# Substitutions in an antibody Fv against a bacterial N-acetyltransferase domain

The surface this antibody covers is made of two helical stretches and a neighboring strand on a bacterial N-acetyltransferase domain-containing protein. All structures and binding outcomes here come from computation, not from measurement.

Target sequence: MNHILPLRDYIDQIHNGKGYATAAVSLCLKKAFNEIGLHRVEAGVMPRNLPSIRVLEKVGFRHEGLAKTYLKINGTWEDHKIFAITAE

Starting Fv: VH: QVQLQQSGAELVRPGTSVKISCKASGYSFTDNLLGWVKQRPGHGLEWIGDITPYSGDTNYNEKFKGKATLTADTSSSTAYMQLSSLTSEDSAVYFCATTDPLKTYWGQGTTLTVSS VL: DIQMTQSSSSFSVSLGDRTTITCKASEDIDNDVAWFQQKPGNAPRLLISGGSILGTGVPSRFSGSGSGKDYTLSITSLQTEDVATYYCQQFHSDSYTFGGGTKLEIK

Predicted structure:
Amino acid sequence: MNHILPLRDYIDQIHNGKGYATAAVSLCLKKAFNEIGLHRVEAGVMPRNLPSIRVLEKVGFRHEGLAKTYLKINGTWEDHKIFAITAE
Amino acid sequence: QVQLQQSGAELVRPGTSVKISCKASGYSFTDNLLGWVKQRPGHGLEWIGDITPYSGDTNYNEKFKGKATLTADTSSSTAYMQLSSLTSEDSAVYFCATTDPLKTYWGQGTTLTVSS
Amino acid sequence: DIQMTQSSSSFSVSLGDRTTITCKASEDIDNDVAWFQQKPGNAPRLLISGGSILGTGVPSRFSGSGSGKDYTLSITSLQTEDVATYYCQQFHSDSYTFGGGTKLEIK
């Protein structure tokens, strides 16, 4: 069974579209692993989105690769860095 | 278990440079941020900066740009901080620490004394 | 930089009592705050992160609360091993800052 959740989808269900506090991301991960029982949480971030990359790094996400032309944003297919964290 | 083992105390002259090491074990050093903190009596704790060992990317407190240089050697799981143009203001205990807000682990500290 | 102010530099408190240590941020930090305990000669130890999340292996007599700019560390049933200096730290901005510390002593 594969228990993977995109971070954006989980956070967007709880908060409006403004930037996420590091503590809020940490709390969401704790709930995802301990209460919901997810194994893995992923985040895709455009390389130029340095603030979001920084939050992921602060929380302990590992960089796993670059997804070329991953999502179409404002009419343009954008590359995304893929980050993940797994339950231990 | 996570361990951060720092290099030993340093006694140095003003105007020189010093390089402090922090050897990590018990976690994936390459994939996790490592930060550095300065502690001086009367000045509390000051964050210096951090490094992402995988990429070598650094993020510095503006006060320490030009003073501190952070590097990492992933093959030895060791982070380094070089302090340049040393003055008596640089005399302090320096700590490395993981930056995970839920699981912060600290090195034992390295005492630097800059003596005229 | 976001400034973190701990208005009291020291407290003397009786064994077994409850005490609180406060920290005020210069701007809203959305619970991006951690609390550390430090004893002389030792590195700091994480107590609370994210405003209220208890660190691994930390006794439940420690708790954190707050919102916006105002944050509190609470210690119930004070023990002799709780004699230490306590620091708050914000990690909301990329330039982390610490409070000046509050030294806790037992009367």

Numbering runs sequentially along each chain rather than following an antibody scheme. At the start, the heavy chain meets target S26, R54, E57, R62 and H63. The light chain covers target A21 to A23, L27 and K30, and reaches R54 and K58 with CDR-L3. Each variant is built on and compared with the incumbent, the best design up to that point.

## 1. Heavy-chain N59D

The N59D variant is predicted to bind more loosely than the incumbent, here the starting design, and is dropped. In CDR-H2, the asparagine lies against target R54. An aspartate might seem a natural partner for that arginine, but the variant cannot be placed on the target with confidence, so there are no new contacts to explain the result.

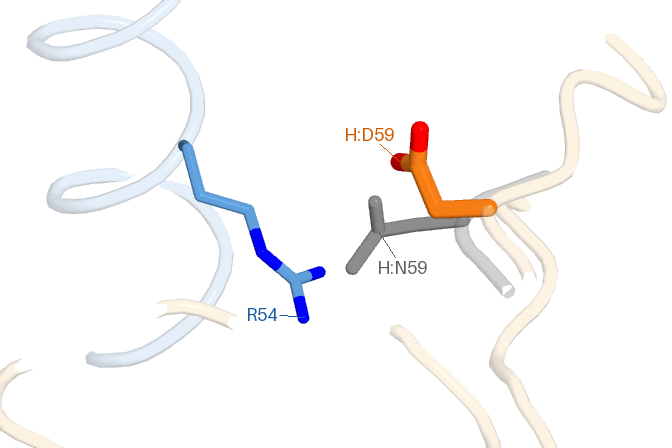
Heavy-chain N59D near target R54, with the variant laid onto the earlier design's pose (old side chain gray, new one orange, target residues blue). Dashes in these pictures mark polar contacts in a single prediction; the text goes by what most predictions agree on, which may be fewer bonds.

## 2. Heavy-chain P101Y

Here P101Y is examined, and predicted binding is greatly enhanced. This CDR-H3 proline only grazes the target. Tyrosine rests against target S26, L29, F33 and I85 and hydrogen bonds to the backbone of S26 and K30, while its own backbone bonds to that of V59. Nearby, heavy-chain N32 gains a hydrogen bond to the target G60 backbone, and heavy-chain L102 leaves target S26.

The likely explanation is that the ring buries a hydrophobic patch that proline cannot reach. Replacing proline also supplies a backbone NH. This variant becomes the incumbent.

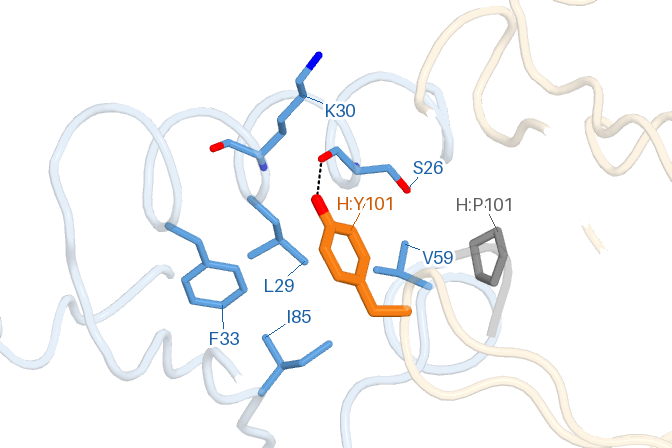
Heavy-chain P101Y with target S26, L29, K30, F33, V59 and I85, the old binder laid onto the new pose.

## 3. Heavy-chain L33P and Y101N

The model estimates that L33P with Y101N sharply diminishes binding. In CDR-H1, proline keeps the leucine's contact with target E57. Asparagine at 101 stays against target I85 but leaves S26, L29 and F33, hydrogen bonding instead with G60, R62 and T86. These polar contacts probably cannot replace a buried ring, although the proline may also strain its loop. Neither substitution is kept.

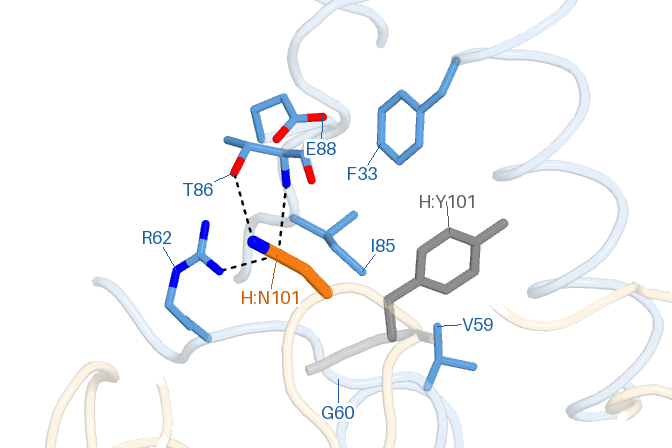
Heavy-chain Y101N with target F33, V59, G60, R62, I85, T86 and E88.

## 4. Light-chain D32F

Engineered into the incumbent, D32F is predicted to loosen binding. The CDR-L1 aspartate hydrogen bonds to the backbone of target T22 and A23, at the start of a helix, where exposed NH groups suit a carboxylate. Phenylalanine touches both residues but cannot make those bonds, which plausibly explains the loss. Heavy-chain Y101 also loses its bonds to that helix. The aspartate stays.

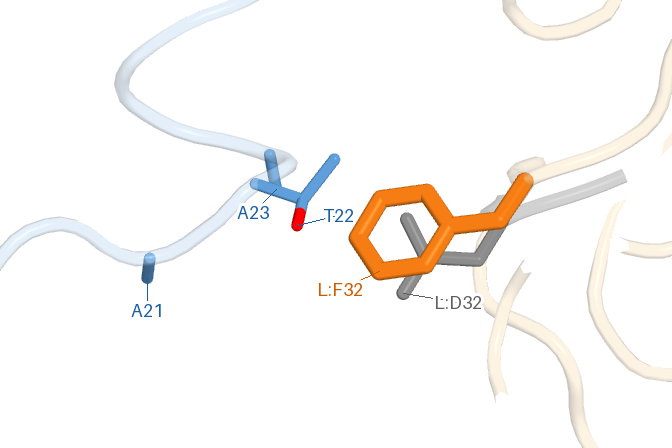
Light-chain D32F with target A21, T22 and A23.

## 5. Heavy-chain N32H and D100R

For the N32H and D100R double mutant, computed binding is enhanced. Histidine in CDR-H1 keeps the asparagine's hydrogen bond to the target G60 backbone. In CDR-H3, the aspartate only brushes target V59, G60 and I85, and the arginine only brushes V59. Heavy-chain K103 actually loses its salt bridge to target E88, so the contacts do not explain the gain. Both substitutions enter the incumbent.

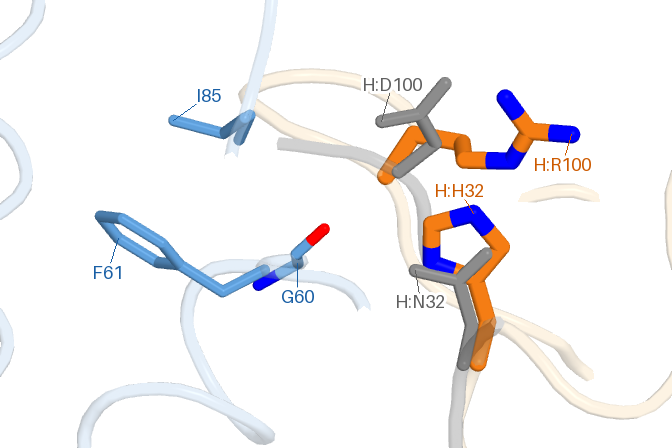
Heavy-chain N32H and D100R with target G60, F61 and I85.

## 6. Heavy-chain D31F and Y101Q

In the presence of D31F and Y101Q, modelled binding appears greatly diminished. Phenylalanine in CDR-H1 lies against target R62, as the aspartate does. Glutamine at 101 reaches target I85, T86 and E88 but abandons S26, L29 and F33. A new salt bridge from heavy-chain R100 to target E88 does not rescue the variant, which is discarded. Losing the ring is again the main suspect, though D31F may contribute.

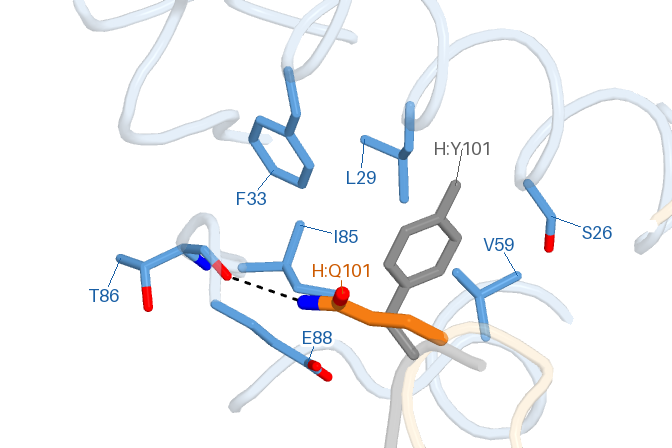
Heavy-chain Y101Q with target S26, L29, F33, V59, I85, T86 and E88.

## 7. Heavy-chain H32V

The H32V variant is expected to be a looser binder than the incumbent. Valine touches target G60, but its side chain cannot make the histidine's hydrogen bond to that backbone. Heavy-chain Y101 also loses contact with target S26. An exposed backbone group probably prefers a polar partner to a branched hydrocarbon. Histidine is retained.

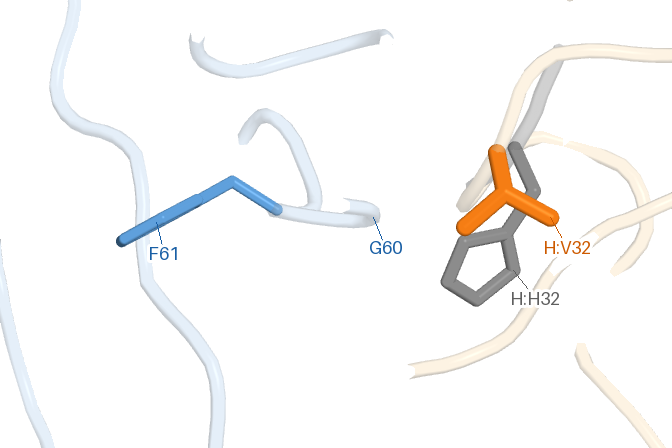
Heavy-chain H32V with target G60 and F61.

## 8. Heavy-chain H32N

Next comes the reversion H32N, which leaves predicted binding about the same and is not adopted. Asparagine keeps the hydrogen bond to target G60. Heavy-chain Y101 loses target S26 here too, with no evident cost, so the missing G60 bond is the better explanation for the valine result. Since R100 is still present, the comparison also suggests that D100R supplies most of the gain in variant 5.

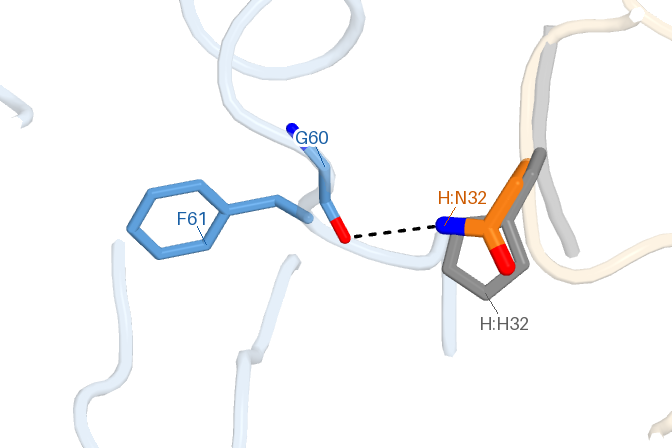
Heavy-chain H32N with target G60 and F61.

## 9. Heavy-chain D50Y and light-chain N31L

By the model's estimate, heavy-chain D50Y with light-chain N31L diminishes binding. The CDR-H2 aspartate forms a salt bridge with target R54, whereas tyrosine hardly reaches that arginine, and heavy-chain N59 loses contact with it too. In CDR-L1, asparagine and leucine both just skim target A23. The broken charge pair is the likelier cause, but the substitutions are not separated. Both are dropped.

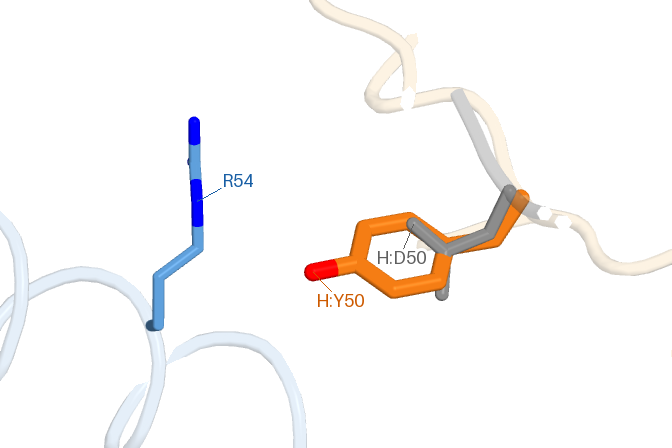
Heavy-chain D50Y with target R54.

## 10. Light-chain D32W

Introduced into the incumbent, D32W is expected to loosen binding severely, and it is set aside. Tryptophan spreads over target T22, A23, S26 and V59 but lacks the aspartate's hydrogen bond to the A23 backbone. Heavy-chain Y101 and light-chain I53 both lose target S26. As with phenylalanine, extra surface does not seem to pay for the polar contact, and the larger ring may also crowd its neighbors.

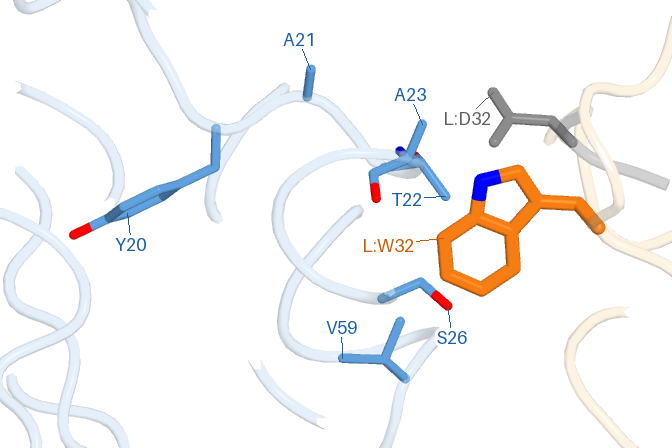
Light-chain D32W with target Y20, A21, T22, A23, S26 and V59.

## 11. Heavy-chain L33F and light-chain Y96F

In the mutant carrying heavy-chain L33F and light-chain Y96F, predicted binding is roughly preserved. The heavy-chain phenylalanine keeps target E57 and adds K58. In CDR-L3, removing the tyrosine hydroxyl costs a hydrogen bond to target R54, but the ring lies against R54 and K58. The CDR-L3 backbone gains bonds to those residues, while heavy-chain H32 loses its bond to target G60. Gains and losses may cancel, and the incumbent stands.

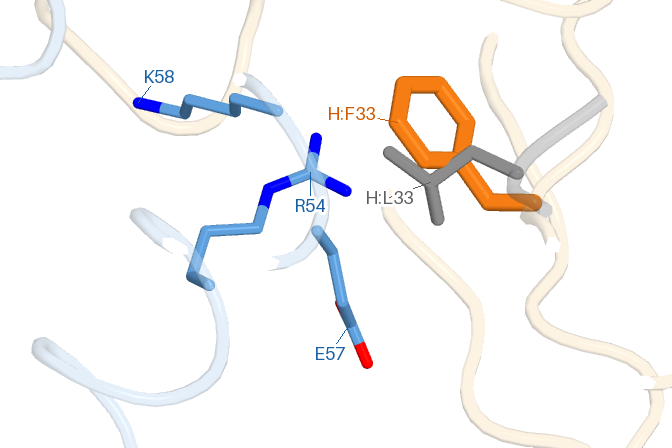
Heavy-chain L33F with target R54, E57 and K58.

## 12. Light-chain S93Y

With S93Y present, computed binding appears essentially unaffected. This CDR-L3 position hydrogen bonds to target K58 through its backbone, which tyrosine does as well as serine, so the side chain probably matters little. Light-chain D94 loses its salt bridge to target K58 and gains a backbone bond to R54, while light-chain Y96 loses its bond to R54. Serine stays.

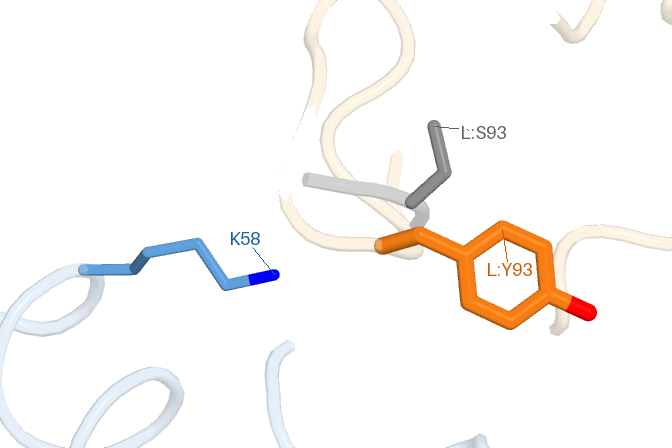
Light-chain S93Y with target K58.

## 13. Light-chain G50L

The G50L variant is predicted to bind far more loosely than the incumbent and is not kept. The CDR-L2 glycine sits at the edge of contact with target A23. Leucine extends to target S26, and heavy-chain Y101 loses its contact with S26 and its hydrogen bonds to the S26 and K30 backbone. Leucine is probably too bulky for this space and disturbs the fit against the helix.

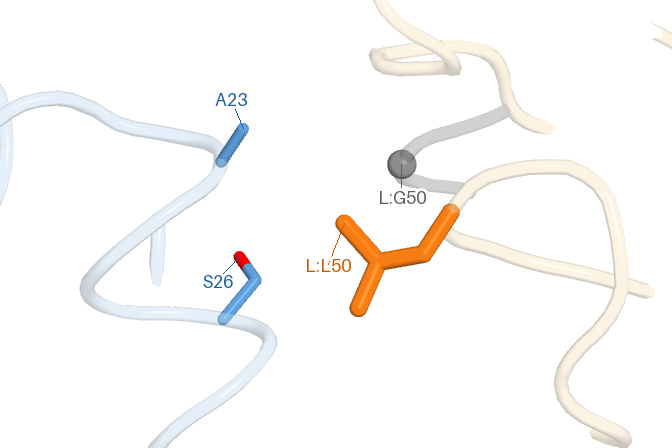
Light-chain G50L with target A23 and S26.

## 14. Heavy-chain N59R and Y101R

Here N59R and Y101R are examined together, and predicted binding is greatly diminished. No reliable placement emerges to compare with the old contacts, N59 against target R54 and Y101 on the hydrophobic patch. One arginine could repel target R54, and the other would bring charge to a nonpolar surface, but these are chemical guesses. Neither is carried forward.

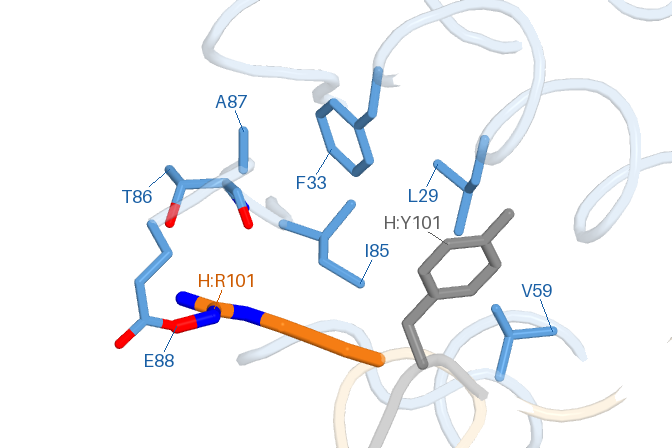
Heavy-chain Y101R with target L29, F33, V59, I85, T86, A87 and E88.

## 15. Light-chain G50A and F91Y

The model estimates that G50A with F91Y boosts binding. Alanine turns the glycine's marginal contact with target A23 into close packing. In CDR-L3, tyrosine keeps the phenylalanine's contact with target T22 and its backbone hydrogen bond to K58. A methyl group plausibly fills a gap too small for leucine, though the new hydroxyl could also help, and neither substitution is tested alone. The pair joins the incumbent.

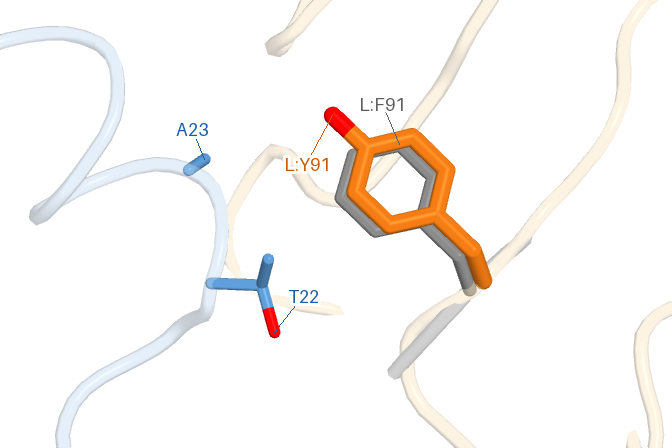
Light-chain F91Y with target T22 and A23.

## 16. Heavy-chain Y101F

Built into the incumbent, Y101F is predicted to leave binding about the same. Phenylalanine lies against target S26, L29, K30 and F33, but lacks the tyrosine's hydrogen bonds and its contact with I85. This isolated change suggests that the aromatic ring matters much more than the hydroxyl, consistent with the poor showing of the variants carrying asparagine, glutamine or arginine here. Tyrosine is retained.

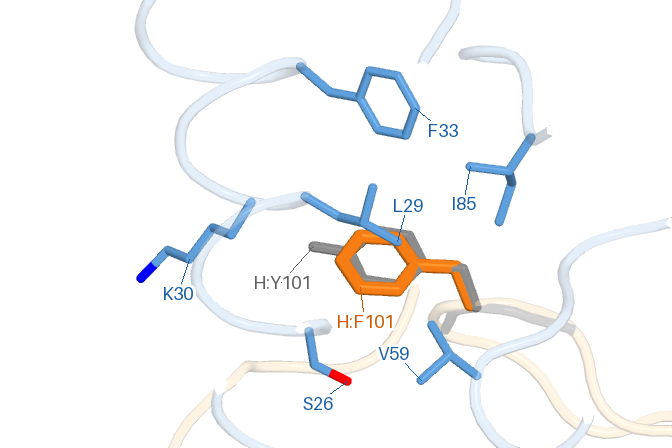
Heavy-chain Y101F with target S26, L29, K30, F33, V59 and I85.

## 17. Light-chain N31R

For the N31R mutant, modelled binding is roughly preserved. Arginine, like asparagine, only skims target A23, which suggests a peripheral position with little to offer. Elsewhere, heavy-chain T52 loses a hydrogen bond to target E57 without apparent penalty. The incumbent is unchanged.

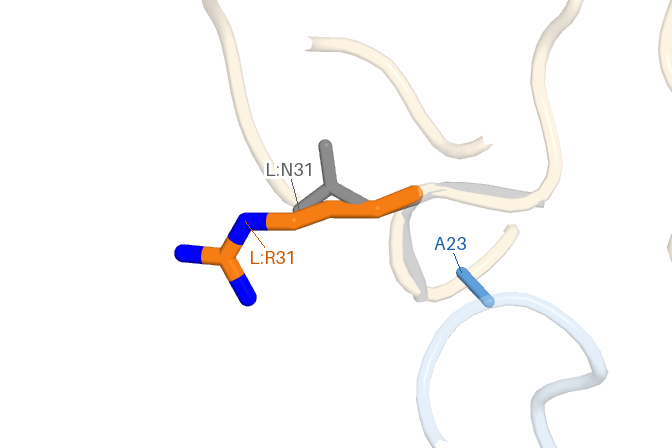
Light-chain N31R with target A23.

## What this target wants from a binder

The best design overall is variant 15, which carries heavy-chain N32H, D100R and P101Y with light-chain G50A and F91Y. It is predicted to bind far better than the starting Fv, and its modelled interface is confident.

Final Fv: VH: QVQLQQSGAELVRPGTSVKISCKASGYSFTDHLLGWVKQRPGHGLEWIGDITPYSGDTNYNEKFKGKATLTADTSSSTAYMQLSSLTSEDSAVYFCATTRYLKTYWGQGTTLTVSS VL: DIQMTQSSSSFSVSLGDRTTITCKASEDIDNDVAWFQQKPGNAPRLLISAGSILGTGVPSRFSGSGSGKDYTLSITSLQTEDVATYYCQQYHSDSYTFGGGTKLEIK

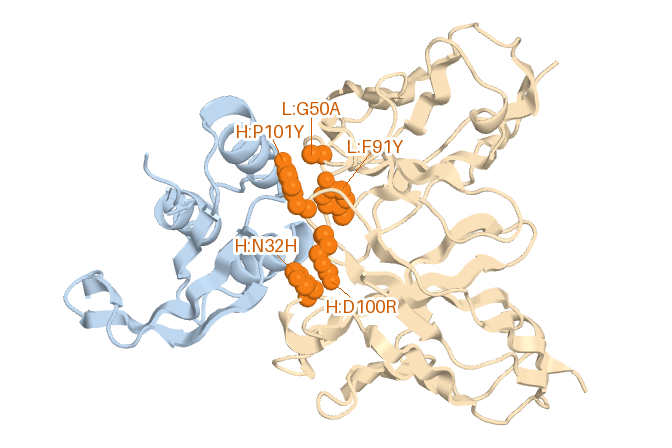
The final complex, with the target pale blue, the binder pale orange and side chains that differ from the start as orange spheres.

Above all, the predictions favor an aromatic ring at heavy-chain 101, either tyrosine or phenylalanine, against target S26, L29 and F33. Variants with proline or a polar, nonaromatic side chain there fare much worse.

Around that anchor, they favor polar partners for exposed target backbone: aspartate at light-chain 32 for T22 and A23, and histidine or asparagine at heavy-chain 32 for G60. Target R54 and K58 are met by the acidic heavy-chain D50 and light-chain D94, although D94 is never varied. Arginine appears useful at heavy-chain 100 for reasons the contacts do not reveal. Light-chain 50 should stay small, with alanine favored in combination with light-chain Y91.

The predictions argue against aromatics at light-chain 32, leucine at light-chain 50, valine at heavy-chain 32 and probably a charge at heavy-chain 59. Light-chain 31 and 93 accept a larger side chain but show no gain from it.